The target is the flagellar FliJ protein from Hyphomicrobiales.

Target sequence: MLPCPESDDVAVRQDALRREMKARLRADLRKAMKDRCNIETKVIRVLVAAIDNAEAPSVEAGDTASVHHDFLSGLAEVERPLLSRSRVRHILSTEVQERERAAAELERLEEMDRAEALRAEALIARRYIE

Starting minibinder: DALRRFAEESNREFDRNLAQLRRRIEEKRGGVSPEQRRRAYSALAALYDRTRRNFQALYDASQQ

Modelled complex:
């Protein structure tokens, strides 16, 4: 078998990066729970949920719409591999943006402690974008 | 499971945060414009609603 490194390497590398990201999130979650870091634990669980939900095929929008009947295994699995690094970055950026937006509104109301908590959450999430 | 428990804790934190925000807005009757109130409430609600939906979807998927 003659490997075609560019085409095979791209697909395998993107899947490896996704698995590596999820493994990193799980390791960080375990550490945060051990250290009793409640804010880190909460944020990492939110990130895992957002990424896992984006990998789930048609959970909320017409799960039977794919060919309009119950061919649930084959095509659904094929459609999931497209969670690219760009898609994961978008999911994470959304989590960061919403927390920063809420923190800014809380600062305008002089709710500084809660604004700081949200900004700390955003910093945790931003850790995984890069 | 752990996801259900975490989602319930998140819902309670959400309610507490909104109640605190409503209370603070009422304390600042002359200092908080209707637009400020609307923006703050909307930003917090959007943040927690999306998180709640994500946990609910994962919980539903785990029941398969």
């Amino acid at each position: 078998m003659l490997p075609c490194p560019e085409s095979d390497d791209v697909a395998v590398r993107q899947d490896a990066l996704r698995r590596e990201m999820k493994a990193r999130l799980r390791a960080d979650l375990r550490k945060a729970m051990k250290d009793r870091c409640n804010i880190e634990t909460k944020v990492i669980r939110v990130l895992v949920a957002a990424i896992d939900n984006a990998e789930a095929p048609s959970v909320e929008a017409g799960d039977t719409a794919s060919v309009h009947h119950d061919f649930l295994s084959g095509l659904a699995e094929v459609e999931r591999p497209l969670l690219s690094r760009s898609r994961v970055r978008h999911i994470l950026s959304t989590e960061v943006q919403e927390r920063e937006r809420a923190a800014a509104e809380l600062e305008r109301l002089e709710e500084m402690d809660r604004a700081e908590a949200l900004r700390a959450e955003a910093l945790i999430a931003r850790r995984y974008i890069e | 499971d752990a996801l259900r428990r975490f989602a319930e804790e998140s819902n309670r934190e959400f309610d507490r945060n909104l109640a605190q925000l409503r209370r603070r807005i009422e304390e600042k009757r002359g200092g908080v414009s209707p637009e400020q109130r609307r923006r703050a409430y909307s930003a917090l609600a959007a943040l927690y609603d999306r998180t709640r939906r994500n946990f609910q979807a994962l919980y539903d998927a785990s029941q398969q």

Every structure and binding outcome here is computed from models rather than measured.

## Step 1: Leu44

Does mutating the binder's leucine 44 to lysine cost it affinity for the target?

Prediction: No, affinity is about the same. The binder cannot be placed reliably on the target with either residue at this helix 2 position. The starting design remains the parent, the best design so far, on which each new mutation is made.

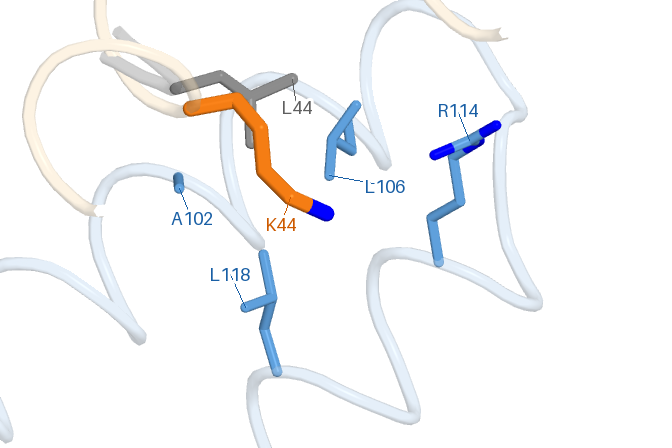
Leucine 44 (gray) to lysine (orange), with target residues Ala102, Leu106, Arg114 and Leu118 in blue. These views use one predicted model apiece and draw its polar contacts as dashes; only those that persist from model to model count as bonds in the text.

## Step 2: Ala57

Is binding diminished by changing alanine 57 to leucine?

Prediction: No, it is about the same. The longer side chain on helix 2 rests against target Asn53, whereas the parent has no clear placement. That contact brings no evident benefit, so the parent stays.

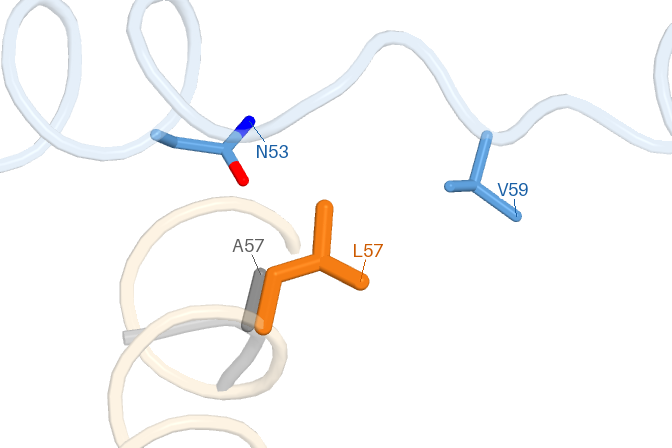
Alanine 57 to leucine, with target Asn53 and Val59.

## Step 3: Gln36

How does glutamine 36 to phenylalanine alter the interaction?

Prediction: It is diminished. An aromatic ring replaces a polar amide on helix 2, but neither version docks convincingly, so contacts cannot explain the loss.

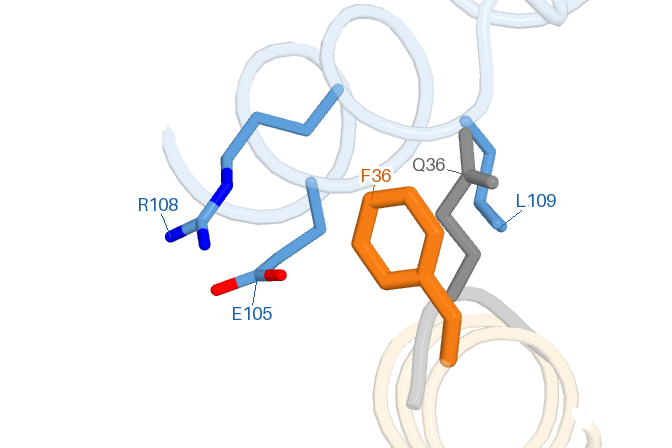
Glutamine 36 to phenylalanine, with the old binder laid onto the new pose beside target Glu105, Arg108 and Leu109.

## Step 4: Leu47

After leucine 47 to phenylalanine, does the binder attach better?

Prediction: No, it attaches less well. Both residues are hydrophobic, so the ring's size or shape may suit this helix 2 site poorly, though the docking is uncertain before and after.

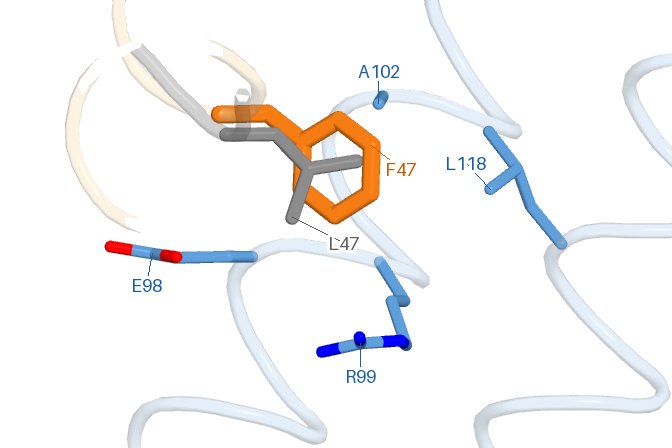
Leucine 47 to phenylalanine, with target Glu98, Arg99, Ala102 and Leu118.

## Step 5: Ala40

Does the alanine 40 to glutamine variant lose affinity?

Prediction: Yes, it does. This spot on helix 2 may favor a small side chain, but neither model offers dependable contacts to confirm that.

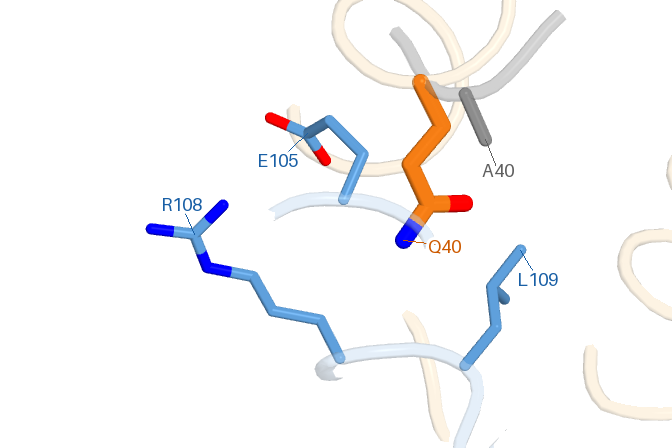
Alanine 40 to glutamine, with target Glu105, Arg108 and Leu109.

## Step 6: Leu47

Is binding diminished with leucine 47 to arginine?

Prediction: Yes, it is diminished. The placement remains unresolved. With both a ring and a long charged chain falling short here, a medium-sized aliphatic residue seems the better fit.

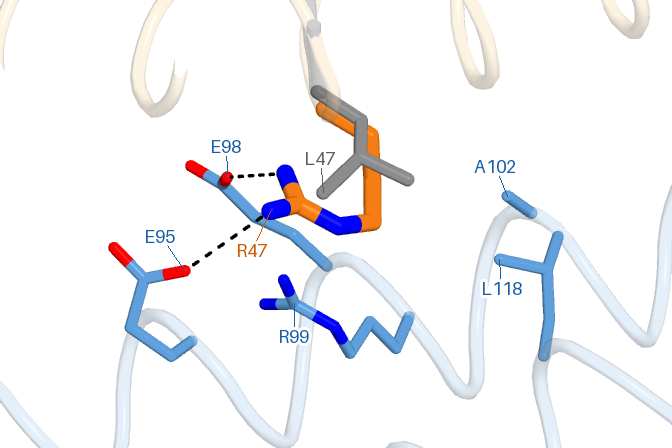
Leucine 47 to arginine, with target Glu95, Glu98, Arg99, Ala102 and Leu118.

## Step 7: Arg50

What does arginine 50 to proline do to the interaction?

Prediction: It weakens it. There are no reliable contacts to compare, but proline removes a positive charge and cannot donate a backbone hydrogen bond, so it may distort helix 2.

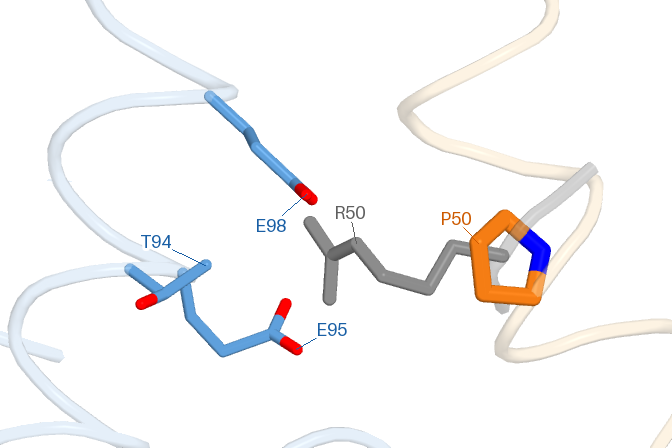
Arginine 50 to proline, with target Thr94, Glu95 and Glu98.

## Step 8: Leu44

Does leucine 44 to aspartate help the binder attach?

Prediction: No, it attaches less well. Neither version settles on the target. Since lysine is tolerated here, aspartate's negative charge or poor helix-forming tendency is a likelier cause than polarity alone.

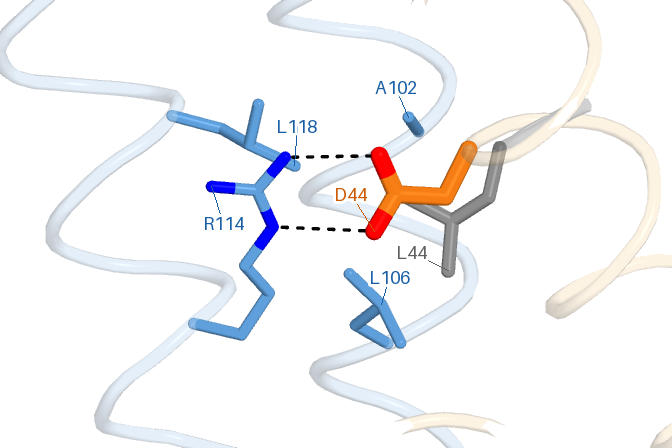
Leucine 44 to aspartate, with target Ala102, Leu106, Arg114 and Leu118.

## Step 9: Ala46

Is affinity lost with alanine 46 to isoleucine?

Prediction: No, it is preserved. Extra hydrophobic bulk on helix 2 leaves the docking uncertain, and the mutation is set aside.

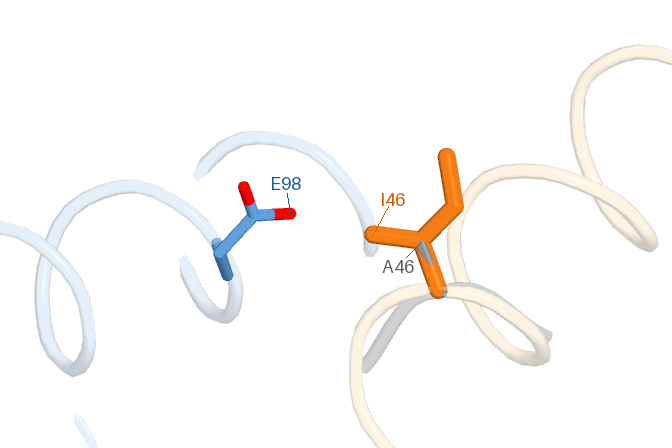
Alanine 46 to isoleucine, with target Glu98.

## Step 10: Leu58

Does leucine 58 to methionine diminish binding?

Prediction: No, it is about level. A more flexible side chain of similar size, late in helix 2, still yields no trustworthy placement. The starting design is still the parent.

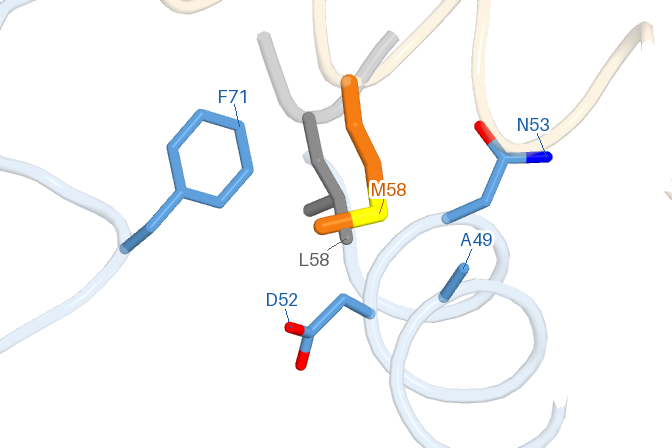
Leucine 58 to methionine, with target Ala49, Asp52, Asn53 and Phe71.

## Step 11: Leu58

How does leucine 58 to valine alter the interaction?

Prediction: It is greatly enhanced. The binder now takes up a defined position, with Val58 nestled against target Ala49, Asp52 and Asn53. Valine is shorter than both leucine and methionine, which may let helix 2 lie closer to this target helix. The variant becomes the parent.

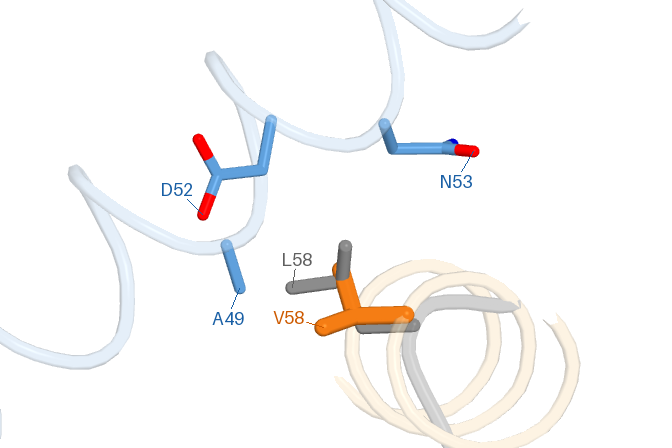
Leucine 58 to valine, with target Ala49, Asp52 and Asn53.

## Step 12: Phe55

After phenylalanine 55 to isoleucine, does the binder attach better?

Prediction: Yes, it attaches better. Phe55 presses against target Val46 and Ala49, while Ile55 only grazes Ala49. Elsewhere on helix 2, binder Ala40 gains contact with target Glu105, so removing the ring may help the whole helix settle. The mutation is kept.

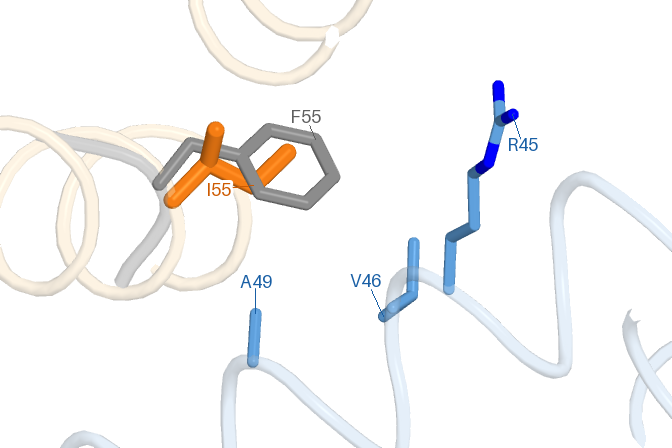
Phenylalanine 55 to isoleucine, with target Arg45, Val46 and Ala49.

## Step 13: Asn17

Does the asparagine 17 to glutamate variant lose affinity?

Prediction: Yes, affinity drops. On helix 1, Asn17 only brushes target Arg114, whereas Glu17 forms a salt bridge and a backbone hydrogen bond with it. However, binder Val58 loses contact with target Asp52. The new pairing may shift the binder at a cost elsewhere, and the parent keeps Asn17.

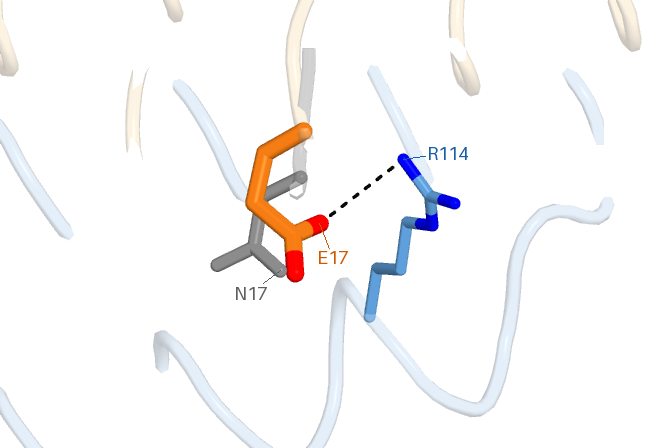
Asparagine 17 to glutamate, with target Arg114.

## Step 14: Arg37

Is binding diminished by arginine 37 to glycine?

Prediction: No, it is enhanced. Arg37, on helix 2, has no consistent partner on the target, and Gly37 just skims target Leu109. Binder Gln20 also loses its hydrogen bond to target Arg114, so the contacts do not readily explain the gain. Gly37 joins the parent.

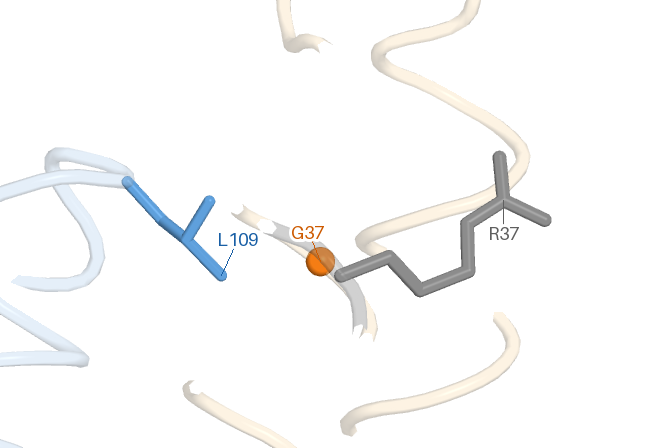
Arginine 37 to glycine, with target Leu109.

## Step 15: Ala43

What does alanine 43 to leucine do to the interaction?

Prediction: It leaves it essentially unaltered. Ala43, on helix 2, sits against target Ala102, and leucine also reaches target Arg101 and Glu105. Binder Leu21 and Asn54 gain contacts with target Glu111 and Ala49, respectively. The wider footprint brings no clear advantage, so Ala43 stays.

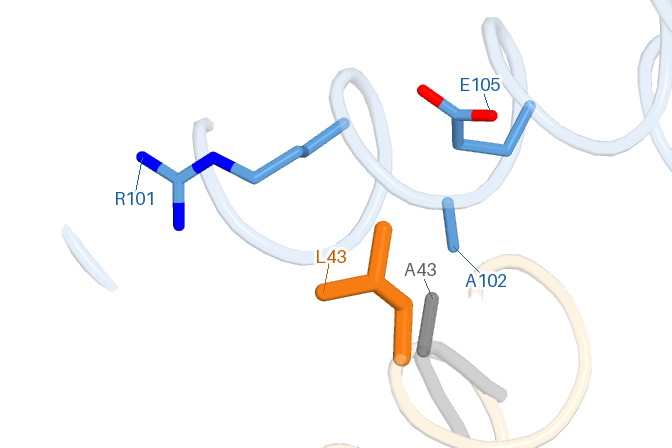
Alanine 43 to leucine, with target Arg101, Ala102 and Glu105.

## Step 16: Gly31

Does glycine 31 to arginine help the binder attach?

Prediction: Yes, it attaches better. Neither residue at this loop position makes lasting contact with the target, but binder Asn17 and Gln20 gain hydrogen bonds to target Arg114, and Asn17 also lies against it. Replacing a flexible glycine may steady the loop and position helix 1. Arg31 is carried forward.

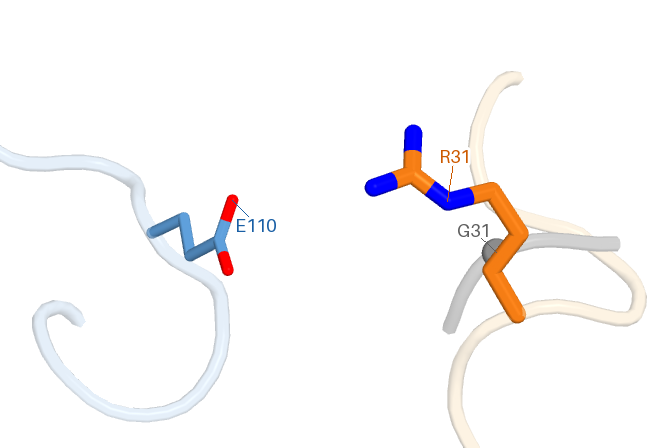
Glycine 31 to arginine, with target Glu110.

## Step 17: Val32

Is affinity lost with valine 32 to leucine?

Prediction: No, it is preserved. Both loop residues meet target Leu109, so either hydrophobic side chain seems adequate. Binder Lys28 trades its packing against target Leu109 and Glu111 for a hydrogen bond to the Leu109 backbone. The parent keeps Val32.

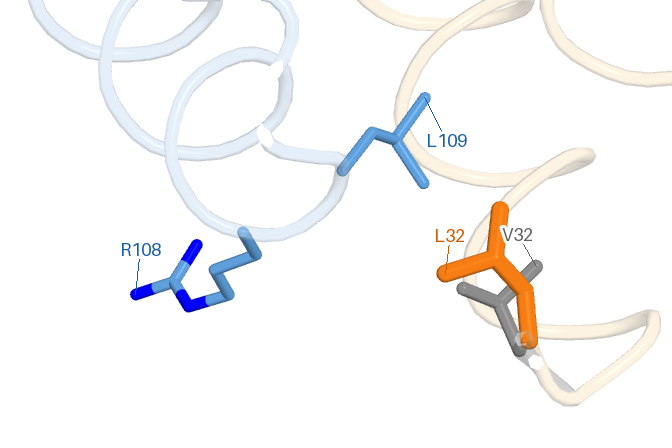
Valine 32 to leucine, with target Arg108 and Leu109.

## Step 18: Ile55

Does isoleucine 55 to arginine diminish binding?

Prediction: Yes, it is diminished. Ile55 lightly touches target Ala49, and Arg55 adds only a glancing contact with target Val46. Binder Asn17 loses its hydrogen bond and packing with target Arg114, which may outweigh the relief of binder Arg39 no longer crowding the like-charged target Arg108. Ile55 stays; its edge over both phenylalanine and arginine suggests a compact nonpolar residue suits this site.

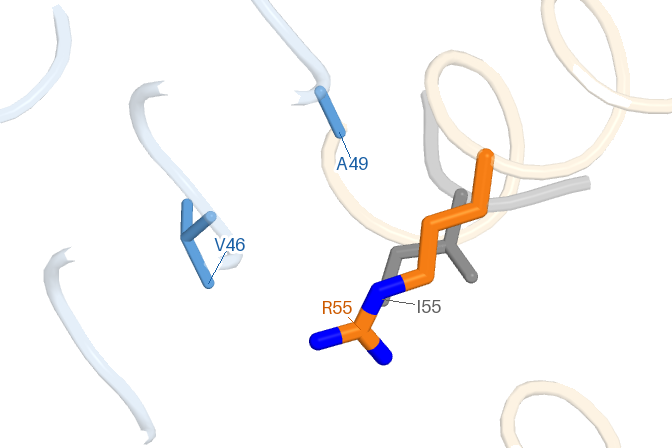
Isoleucine 55 to arginine, with target Val46 and Ala49.

## Step 19: Ala43

How does alanine 43 to tyrosine alter the interaction?

Prediction: It is about unchanged. Like leucine, tyrosine extends the contact from target Ala102 to Arg101 and Glu105, but binder Asn17 loses its hold on target Arg114. The position appears to tolerate bulk without rewarding it, and the parent stands.

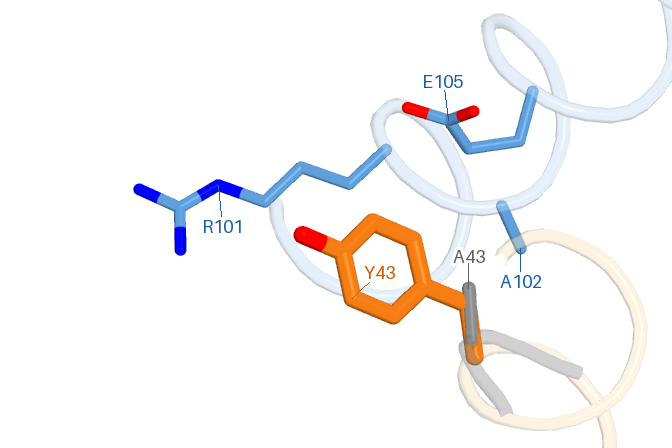
Alanine 43 to tyrosine, with target Arg101, Ala102 and Glu105.

## The best design

The best design combines leucine 58 to valine, phenylalanine 55 to isoleucine, arginine 37 to glycine and glycine 31 to arginine. It is predicted to bind far better than the start, with a confidently modelled interface.

Final sequence: DALRRFAEESNREFDRNLAQLRRRIEEKRGRVSPEQGRRAYSALAALYDRTRRNIQAVYDASQQ

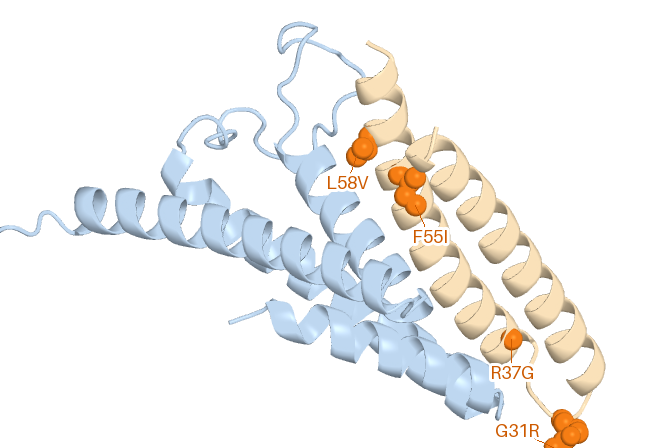
The final complex, with the target in pale blue, the binder in pale orange and side chains that differ from the start as orange spheres.

## What this target wants

The predictions favor a binder whose helix 2 presents small and medium-sized, mostly nonpolar side chains. Binder Ala40, Ala43, Leu44 and Leu47 meet target Leu109, Ala102, Leu118 and Arg99, respectively. Further along, binder Thr51 meets target Val46, Val58 meets target Ala49, and Asn54 hydrogen-bonds to target Asn53. From helix 1 and the loop, hydrophobic Leu21, Ile25 and Val32 cover target Leu106 and Leu109.

Complementary charges complete the modelled interface. Binder Arg24 and Lys28 pair with target Glu111, Arg39 with target Glu105, Arg50 with target Glu95 and Glu98, and Glu13 with target Lys42. Target Arg114 is held by the neutral amides of binder Asn17 and Gln20.

The strongest predicted preference is for valine at 58. Isoleucine at 55, glycine at 37 and arginine at 31 also help, apparently indirectly, while extra bulk at 32 or 43 adds no clear benefit. The predictions argue against glutamate at 17 and against phenylalanine or arginine at 55. With less structural support, they also disfavor phenylalanine at 36, glutamine at 40, aspartate at 44, phenylalanine or arginine at 47, and proline at 50.